The target is a helix-turn-helix DNA binding domain protein from unclassified Caudoviricetes.

Target: MSTAPELSYDEIAALVGVSADTIRTYQKRAVANRRAGAPRPTDLPEPRRRVGQSPLWDGDEISEWIKARENRALAAREASA

Starting nanobody, numbered sequentially: QVQLVESGGGLVQAGGSLRLSCAASGFTSGFHWNHWYRQAPGKEREWVAAISSILGRTHYADSVKGRFTISRDNAKNTVYLQMNSLKPEDTAVYYCNVLIYDIDDDYYDYWGQGTQVTVSA

The two are predicted to dock like this:
Amino acid sequence: MSTAPELSYDEIAALVGVSADTIRTYQKRAVANRRAGAPRPTDLPEPRRRVGQSPLWDGDEISEWIKARENRALAAREASA
Amino acid sequence: QVQLVESGGGLVQAGGSLRLSCAASGFTSGFHWNHWYRQAPGKEREWVAAISSILGRTHYADSVKGRFTISRDNAKNTVYLQMNSLKPEDTAVYYCNVLIYDIDDDYYDYWGQGTQVTVSA
Repeated sequence: MSTAPELSYDEIAALVGVSADTIRTYQKRAVANRRAGAPRPTDLPEPRRRVGQSPLWDGDEISEWIKARENRALAAREASA
Repeated sequence: QVQLVESGGGLVQAGGSLRLSCAASGFTSGFHWNHWYRQAPGKEREWVAAISSILGRTHYADSVKGRFTISRDNAKNTVYLQMNSLKPEDTAVYYCNVLIYDIDDDYYDYWGQGTQVTVSA
């Protein structure tokens, strides 16, 4: 049983402070990476389900995605030093 | 165009406090880390503190833990460094930095011009 809220494009966009179009671009890239057999830890996870054209994500998976992207930016700082 | 403007530096006696501000413009939120660095005369620039943009995770250099606090006000797009229990060895130019990690997995550094902090014995 999952108690995590499901999140829409607009809700994810609000969490990270970007436009919904930006989140759509993250999804497009994540889909392309998975189709190519090259998923990245920083890719937007698969939606939990869809309602028509509208994907919904598991809130816990989105939290882990945010952590993964924040961690990647920190590691990039260290590598460029 | 990204711009970072530090303020709040000055002269303070040892044991005193100062609060530095870093006002950012020219980018919106998204994935980034805000950092404070400092450079004392004749020394290499050293990292002081960091805060993440979304989750607000904080990290500190050992030399400032328990005395300095980094925070952010998202509404003002401003990052703060509260410096308490200041010591003469904290004397330095303090620089604000943002490291932006964009949608294309590229990263960009932007730096402020710095603000002088002088702690007298």

All structures and binding outcomes here are computer predictions, not measurements.

## Mutant 1

Q: The binder's CDR3 residue Leu99 rests against target Arg77. Does Leu99Tyr improve predicted recognition of the target?

A: Yes, predicted recognition improves, and this mutant becomes the reference, the design on which further substitutions are made. Tyr99 also packs against Arg77. Binder Arg57 gains contact with target Lys67, while CDR1 loses several contacts. An aromatic ring can stack against arginine, but the contacts do not clearly explain the gain.

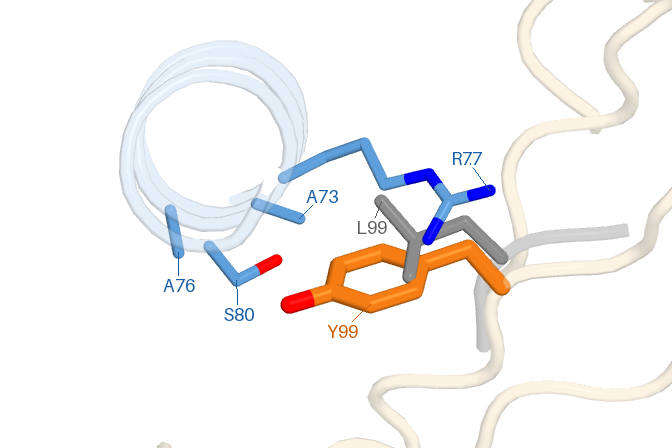
Leu99Tyr near target Ala76 and Arg77, with the old side chain gray, the new one orange and target residues blue. Throughout, dashed lines are the polar contacts of just the one model drawn; some don't hold up in repeat predictions, and the text doesn't count them.

## Mutant 2

Q: Binder Trp33 (CDR1) covers target Glu70, Ala73 and Leu74 and hydrogen-bonds to the Glu70 backbone. Tyr99 meets target Arg77, and Asp105 (CDR3) pairs with Arg40 and Arg72. Is predicted binding preserved in Trp33Phe + Tyr99Asp + Asp105Gly?

A: No, it is greatly reduced, and the model cannot place the binder reliably. Phenylalanine lacks tryptophan's hydrogen-bond donor, aspartate has no ring and glycine no charge, so any of the three could be responsible.

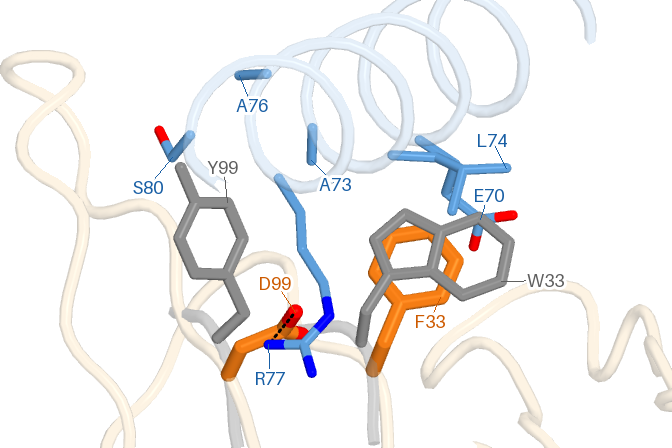
Trp33Phe and Tyr99Asp beside target Glu70, Leu74 and Arg77.

## Mutant 3

Q: Binder Phe31 (CDR1) sits among target Val16, Val18, Tyr26, Trp65 and Arg69. Arg57 (CDR2) contacts target Lys67, Glu70 and Asn71, and Tyr107 (CDR3) covers Ala73 and Ala76. What does Phe31Leu + Arg57Gln + Tyr107Gln do to predicted affinity?

A: It lowers it sharply. Leu31 reaches only target Arg69 and Glu70, Gln57 trades a Glu70 salt bridge for a hydrogen bond, and Gln107 merely grazes the helix. Losing the hydrophobic contacts at 31 is one plausible cause.

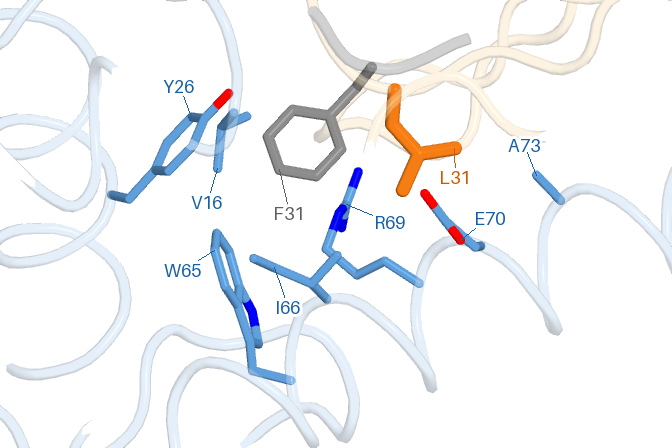
Phe31Leu with target Val16, Tyr26, Trp65 and Arg69.

## Mutant 4

Q: Binder Ser52 (CDR2) hydrogen-bonds to target Glu70, Phe31 occupies the patch around target Trp65, and Tyr99 lies against Arg77. Does Phe31Tyr + Ser52His + Tyr99Asp weaken predicted binding?

A: Yes, severely, and no dependable pose emerges. A hydroxyl may be unwelcome in the hydrophobic patch, and histidine may crowd Glu70. Asp99 could in principle pair with Arg77, but both mutants carrying it fare badly.

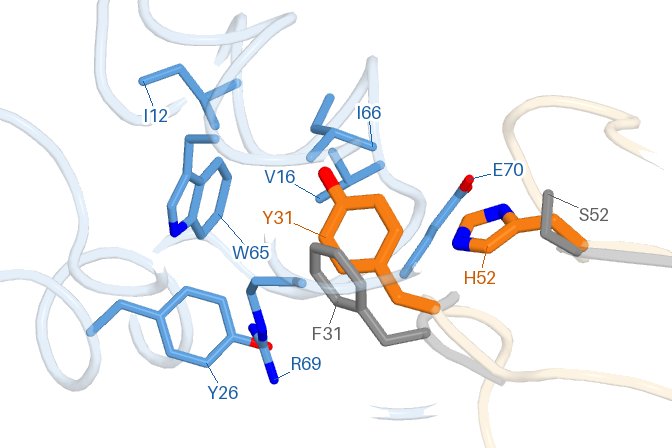
Phe31Tyr and Ser52His laid onto the reference pose, near target Val16, Trp65 and Glu70.

## Mutant 5

Q: Binder Trp33 spans target Glu70 to Leu74, Leu55 (CDR2) contacts Ile66, Lys67 and Glu70, and Asp109 (CDR3) pairs with Arg77. Would Trp33Glu + Leu55Ala + Asp109Glu make predicted binding worse or better?

A: Much worse, with the binder's position left uncertain. Glu33 would put a negative charge beside target Glu70, and Ala55 offers less packing surface. Both seem likelier causes than the conservative change at 109.

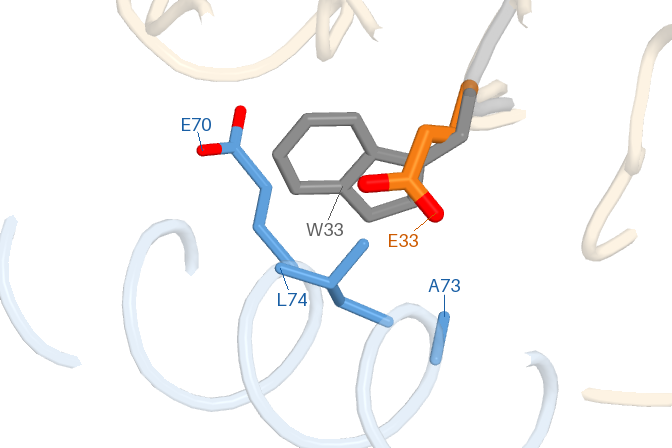
Trp33Glu laid onto the reference pose, beside target Glu70, Ala73 and Leu74.

## Mutant 6

Q: Binder Ser29 (CDR1) brushes target Gly17, Ser53 (CDR2) has no consistent partner, and Asp105 pairs with target Arg40 and Arg72. How would you characterise the impact of Ser29Gly + Ser53Arg + Asp105Glu on the bound state?

A: It is predicted to be stabilised, and this mutant becomes the reference. Gly29 and Arg53 touch the target only lightly, and Glu105 keeps the Arg72 salt bridge alone. Binder Gly30 and Ile54 regain backbone hydrogen bonds to target Val16 and Glu70, and Phe31 regains Ile66, though a few other contacts go. Better seating of CDR1 and CDR2 may explain the gain.

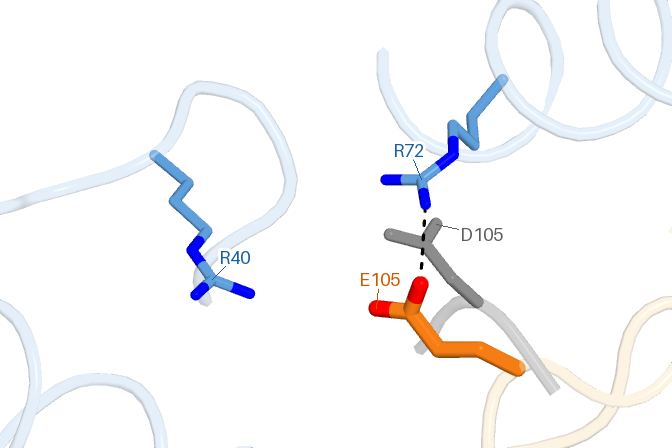
Asp105Glu with target Arg40 and Arg72.

## Mutant 7

Q: Binder Leu55 lies on target Ile66, Lys67 and Glu70. Tyr99 now covers target Ala76, Arg77 and Ser80, and Asp102 (CDR3) grazes Arg69. Does Leu55Arg + Tyr99Phe + Asp102Glu improve predicted recognition?

A: No, it worsens greatly. Phe99 keeps the same partners and Glu102 has no stable one. Arg55 bonds with target Glu70 and Asn71 but leaves Ile66, while binder Arg57 loses its Glu70 salt bridge. The two arginines may compete for one carboxylate.

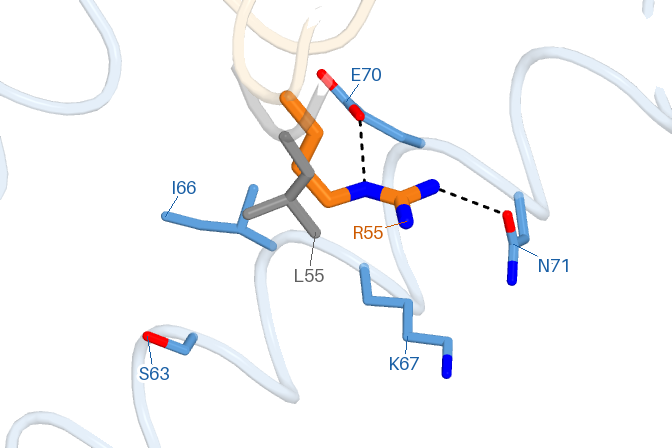
Leu55Arg among target Ile66, Lys67, Glu70 and Asn71.

## Mutant 8

Q: Binder Ser52 bonds to target Glu70, Tyr99 covers the Arg77 region, and Tyr107 rests on Ala76. Is predicted binding preserved in Ser52Glu + Tyr99His + Tyr107Pro?

A: No, it falls steeply, leaving no trustworthy model of the complex. Glu52 would probably repel target Glu70, and proline could distort CDR3.

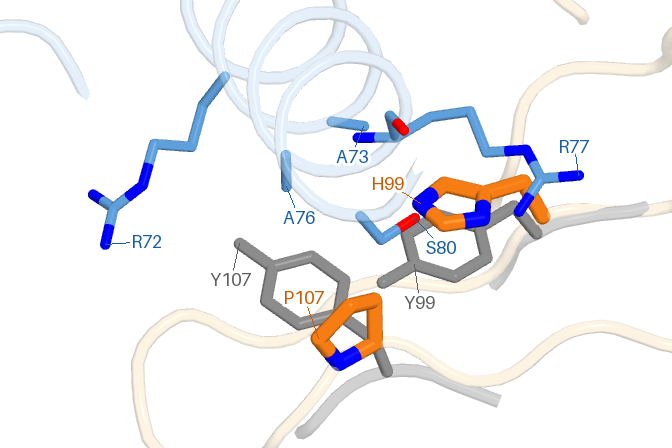
Tyr99His and Tyr107Pro laid onto the reference pose, near target Ala73, Ala76 and Arg77.

## Mutant 9

Q: Binder Phe31 nestles against target Val16, Tyr26, Trp65, Ile66 and Arg69, while Arg57 and Glu105 pair with target Glu70 and Arg72, respectively. What does Phe31Tyr + Arg57Gly + Glu105Met do to predicted affinity?

A: It lowers it greatly, and the pose is unresolved. Two salt-bridging side chains are removed at once, so this second loss with Tyr31 still does not isolate the hydroxyl's effect.

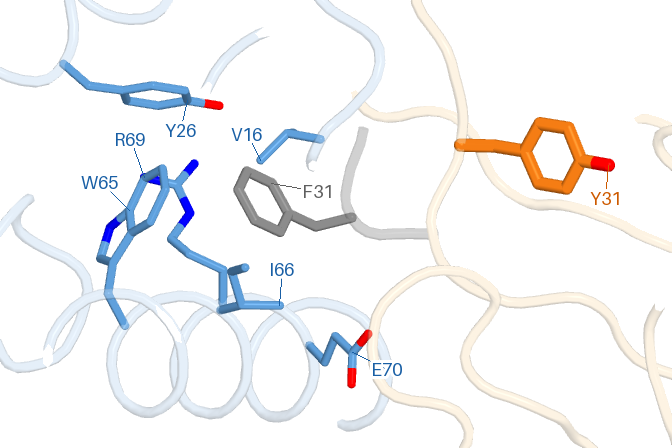
Phe31Tyr laid onto the reference pose, among target Val16, Tyr26, Trp65 and Ile66.

## Mutant 10

Q: Binder Ile54 (CDR2) packs against target Leu15, Val16 and Ile66, with Leu55 also on Ile66 and Tyr99 on Arg77. Does Ile54Arg + Leu55His + Tyr99Ile weaken predicted binding?

A: Yes, drastically, and the model settles on no convincing arrangement. Charged and polar side chains probably suit this hydrophobic surface poorly, although Ile99 may contribute.

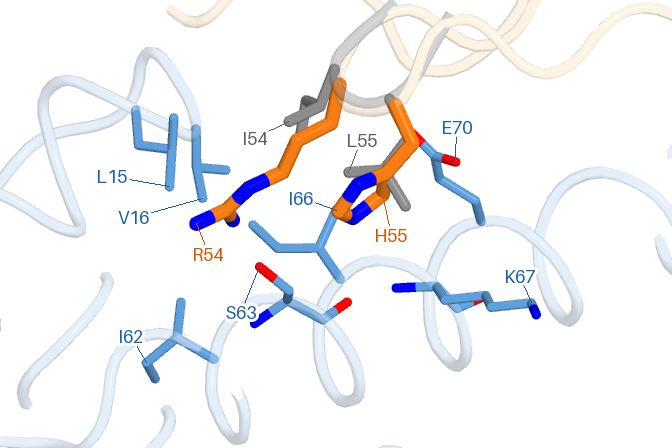
Ile54Arg and Leu55His laid onto the reference pose, by target Leu15, Val16 and Ile66.

## Mutant 11

Q: Binder Gly30 (CDR1) shares a backbone hydrogen bond with target Val16, and Tyr99 covers Arg77. Ile103 (CDR3) contacts target Thr25 and Tyr26, its backbone bonding to Arg29. Would Gly30Trp + Tyr99Trp + Ile103Leu make predicted binding worse or better?

A: Far worse. Trp30 takes over target Val16, Tyr26 and Trp65 from binder Phe31, and the backbone bond disappears. Trp99 shifts toward target Ala73, and Leu103 loses the Arg29 bond. Displacing Phe31 may be the main cost.

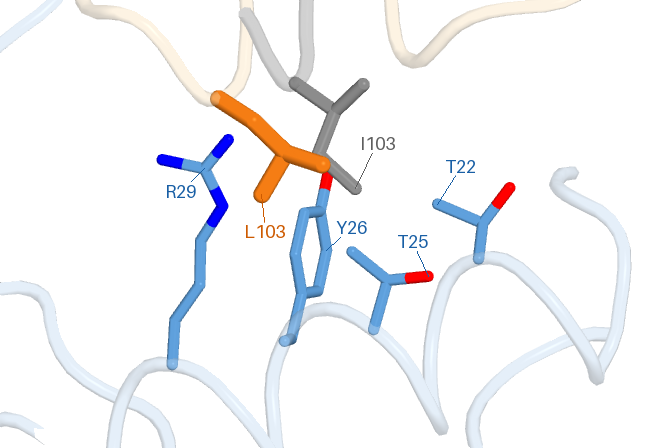
Ile103Leu beside target Thr25, Tyr26 and Arg29.

## Mutant 12

Q: Binder Ser52 bonds to target Glu70, Asp102 skims Arg69, and Ile103 contacts Thr25, Tyr26 and Arg29. How would you characterise the impact of Ser52Thr + Asp102Asn + Ile103Phe on the bound state?

A: It is predicted to be strongly destabilised. Thr52 keeps its hydrogen bond, Asn102 finds no lasting partner, and Phe103 moves onto target Arg29 and Arg69. Binder Ile54 loses its bond to Glu70, and Tyr99 slips off Ala76 and Ser80, suggesting that added bulk shifts the loops.

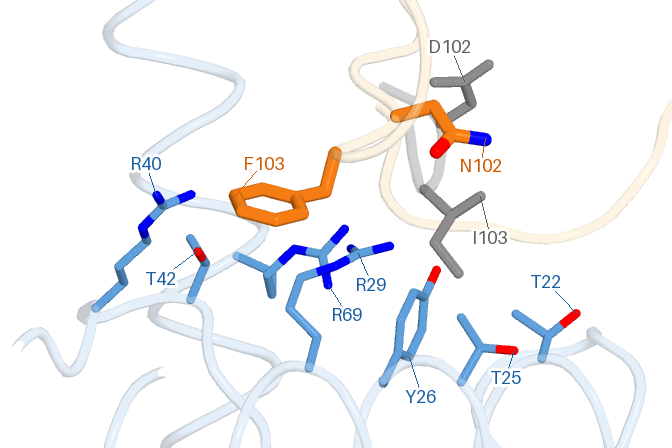
Ile103Phe and Asp102Asn near target Tyr26, Arg29 and Arg69.

## Mutant 13

Q: Binder Gly30 bonds to target Val16, Trp33 covers Glu70, Ala73 and Leu74, and Tyr107 touches Ala76. Does Gly30Asn + Trp33Gly + Tyr107His improve predicted recognition?

A: No, it worsens sharply, with no credible docking. Removing the whole tryptophan side chain is a likely cause, though Asn30 may also disturb CDR1.

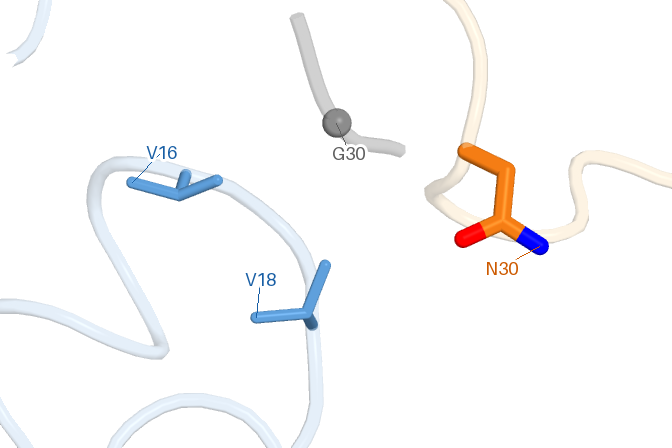
Gly30Asn laid onto the reference pose, near target Val16 and Val18.

## Mutant 14

Q: Binder Tyr101 (CDR3) packs against target Arg72 and Ala73, Asp102 skims Arg69, and Ile103 contacts Thr25, Tyr26 and Arg29. Is predicted binding preserved in Tyr101Asp + Asp102Thr + Ile103Ala?

A: Preserved and improved, making this the reference. Asp101 forms salt bridges with target Arg69 and Arg72, while Thr102 and Ala103 make no persistent contact. Binder Glu105 and Tyr107 gain packing on Arg72 and Ala73, respectively. A carboxylate between two arginines plausibly outweighs the lost contacts, although it is not tested alone.

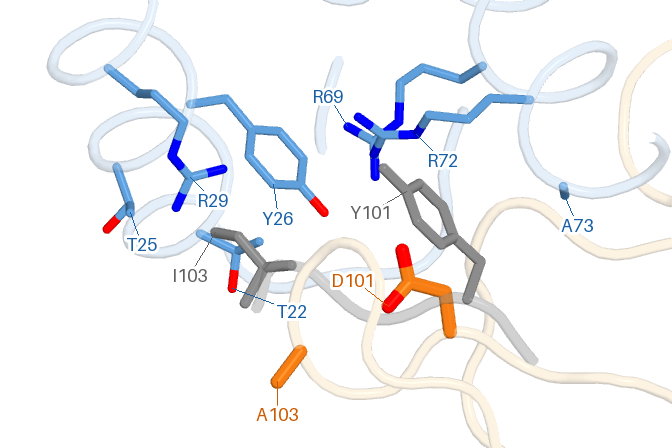
Tyr101Asp and Ile103Ala with target Tyr26, Arg29, Arg69 and Arg72.

## Mutant 15

Q: Binder Gly30 bonds to target Val16, Asp101 bridges Arg69 and Arg72, and Tyr107 covers Ala73 and Ala76. What does Gly30Asn + Asp101Ile + Tyr107Leu do to predicted affinity?

A: It lowers it greatly. Ile101 packs on target Arg72 and Ala73 without salt bridges, Leu107 reaches only Ala76, and Asn30 gives up the Val16 bond. This fits a preference for negative charge at 101, without proving it.

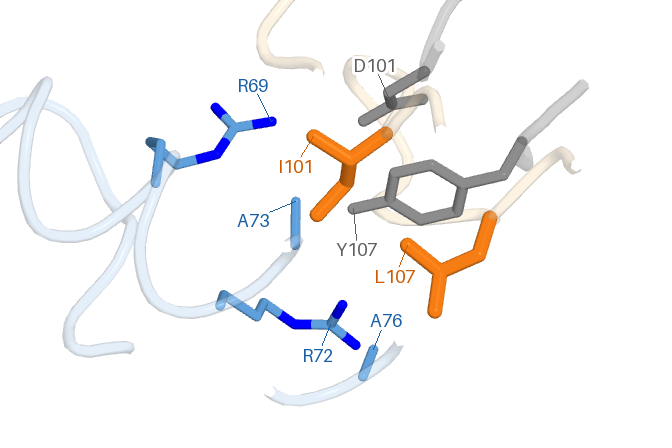
Asp101Ile and Tyr107Leu beside target Arg69, Arg72, Ala73 and Ala76.

## Mutant 16

Q: Binder Tyr99 lies across target Ala76, Arg77 and Ser80. Does Tyr99Leu weaken predicted binding?

A: No, it looks essentially unaffected, and the reference keeps Tyr99. Leu99 holds Ala76 and Arg77 but not Ser80, and binder Tyr107 loses target Ala73. Tyrosine's earlier advantage therefore seems to depend on the surrounding sequence.

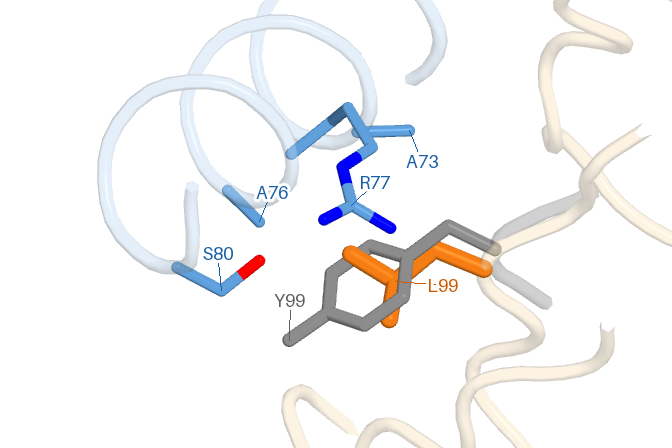
Tyr99Leu with target Ala76, Arg77 and Ser80.

## What the target wants

The best design is mutant 14, carrying Ser29Gly + Ser53Arg + Leu99Tyr + Tyr101Asp + Asp102Thr + Ile103Ala + Asp105Glu. It is predicted to bind far better than the starting nanobody, with a confidently modelled interface.

Final sequence: QVQLVESGGGLVQAGGSLRLSCAASGFTGGFHWNHWYRQAPGKEREWVAAISRILGRTHYADSVKGRFTISRDNAKNTVYLQMNSLKPEDTAVYYCNVYIDTADEDYYDYWGQGTQVTVSA

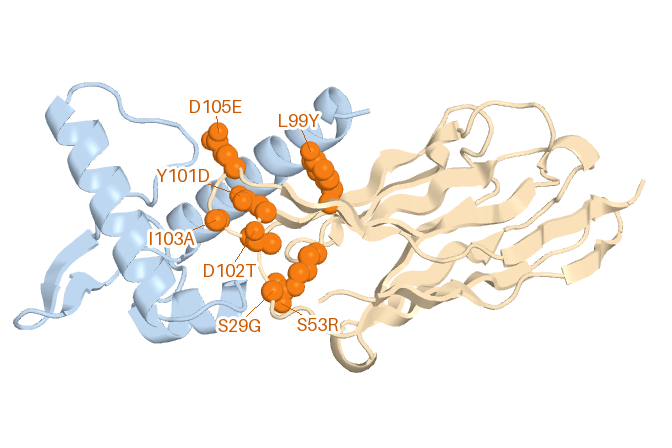
The final complex, with the target pale blue, the binder pale orange and side chains that differ from the start as orange spheres.

Most substitutions are tested in groups, so the preferences at individual positions are inferences. The predictions favor hydrophobic side chains on the target's Val16, Tyr26, Trp65 and Ile66 patch, supplied by binder Phe31, Ile54 and Leu55, with Gly30 bonding to the Val16 backbone. Around target Glu70, they favor binder Trp33 for packing, a small hydrogen-bonding Ser52 and a positive Arg57.

The target's arginines call for an acidic CDR3. Binder Asp101 pairs with Arg69 and Arg72, Asp104 with Arg29 and Arg72, Glu105 with Arg40 and Arg72, and Asp109 with Arg77. Binder Tyr107 covers target Ala73 and Ala76, while tyrosine or leucine serves at 99 in the final design. Positions 102 and 103 need no direct contact.

The predictions argue against bulk at binder positions 30, 52 and 103, polar groups on the hydrophobic patch, acids facing target Glu70, and removing Trp33 or the established salt bridges.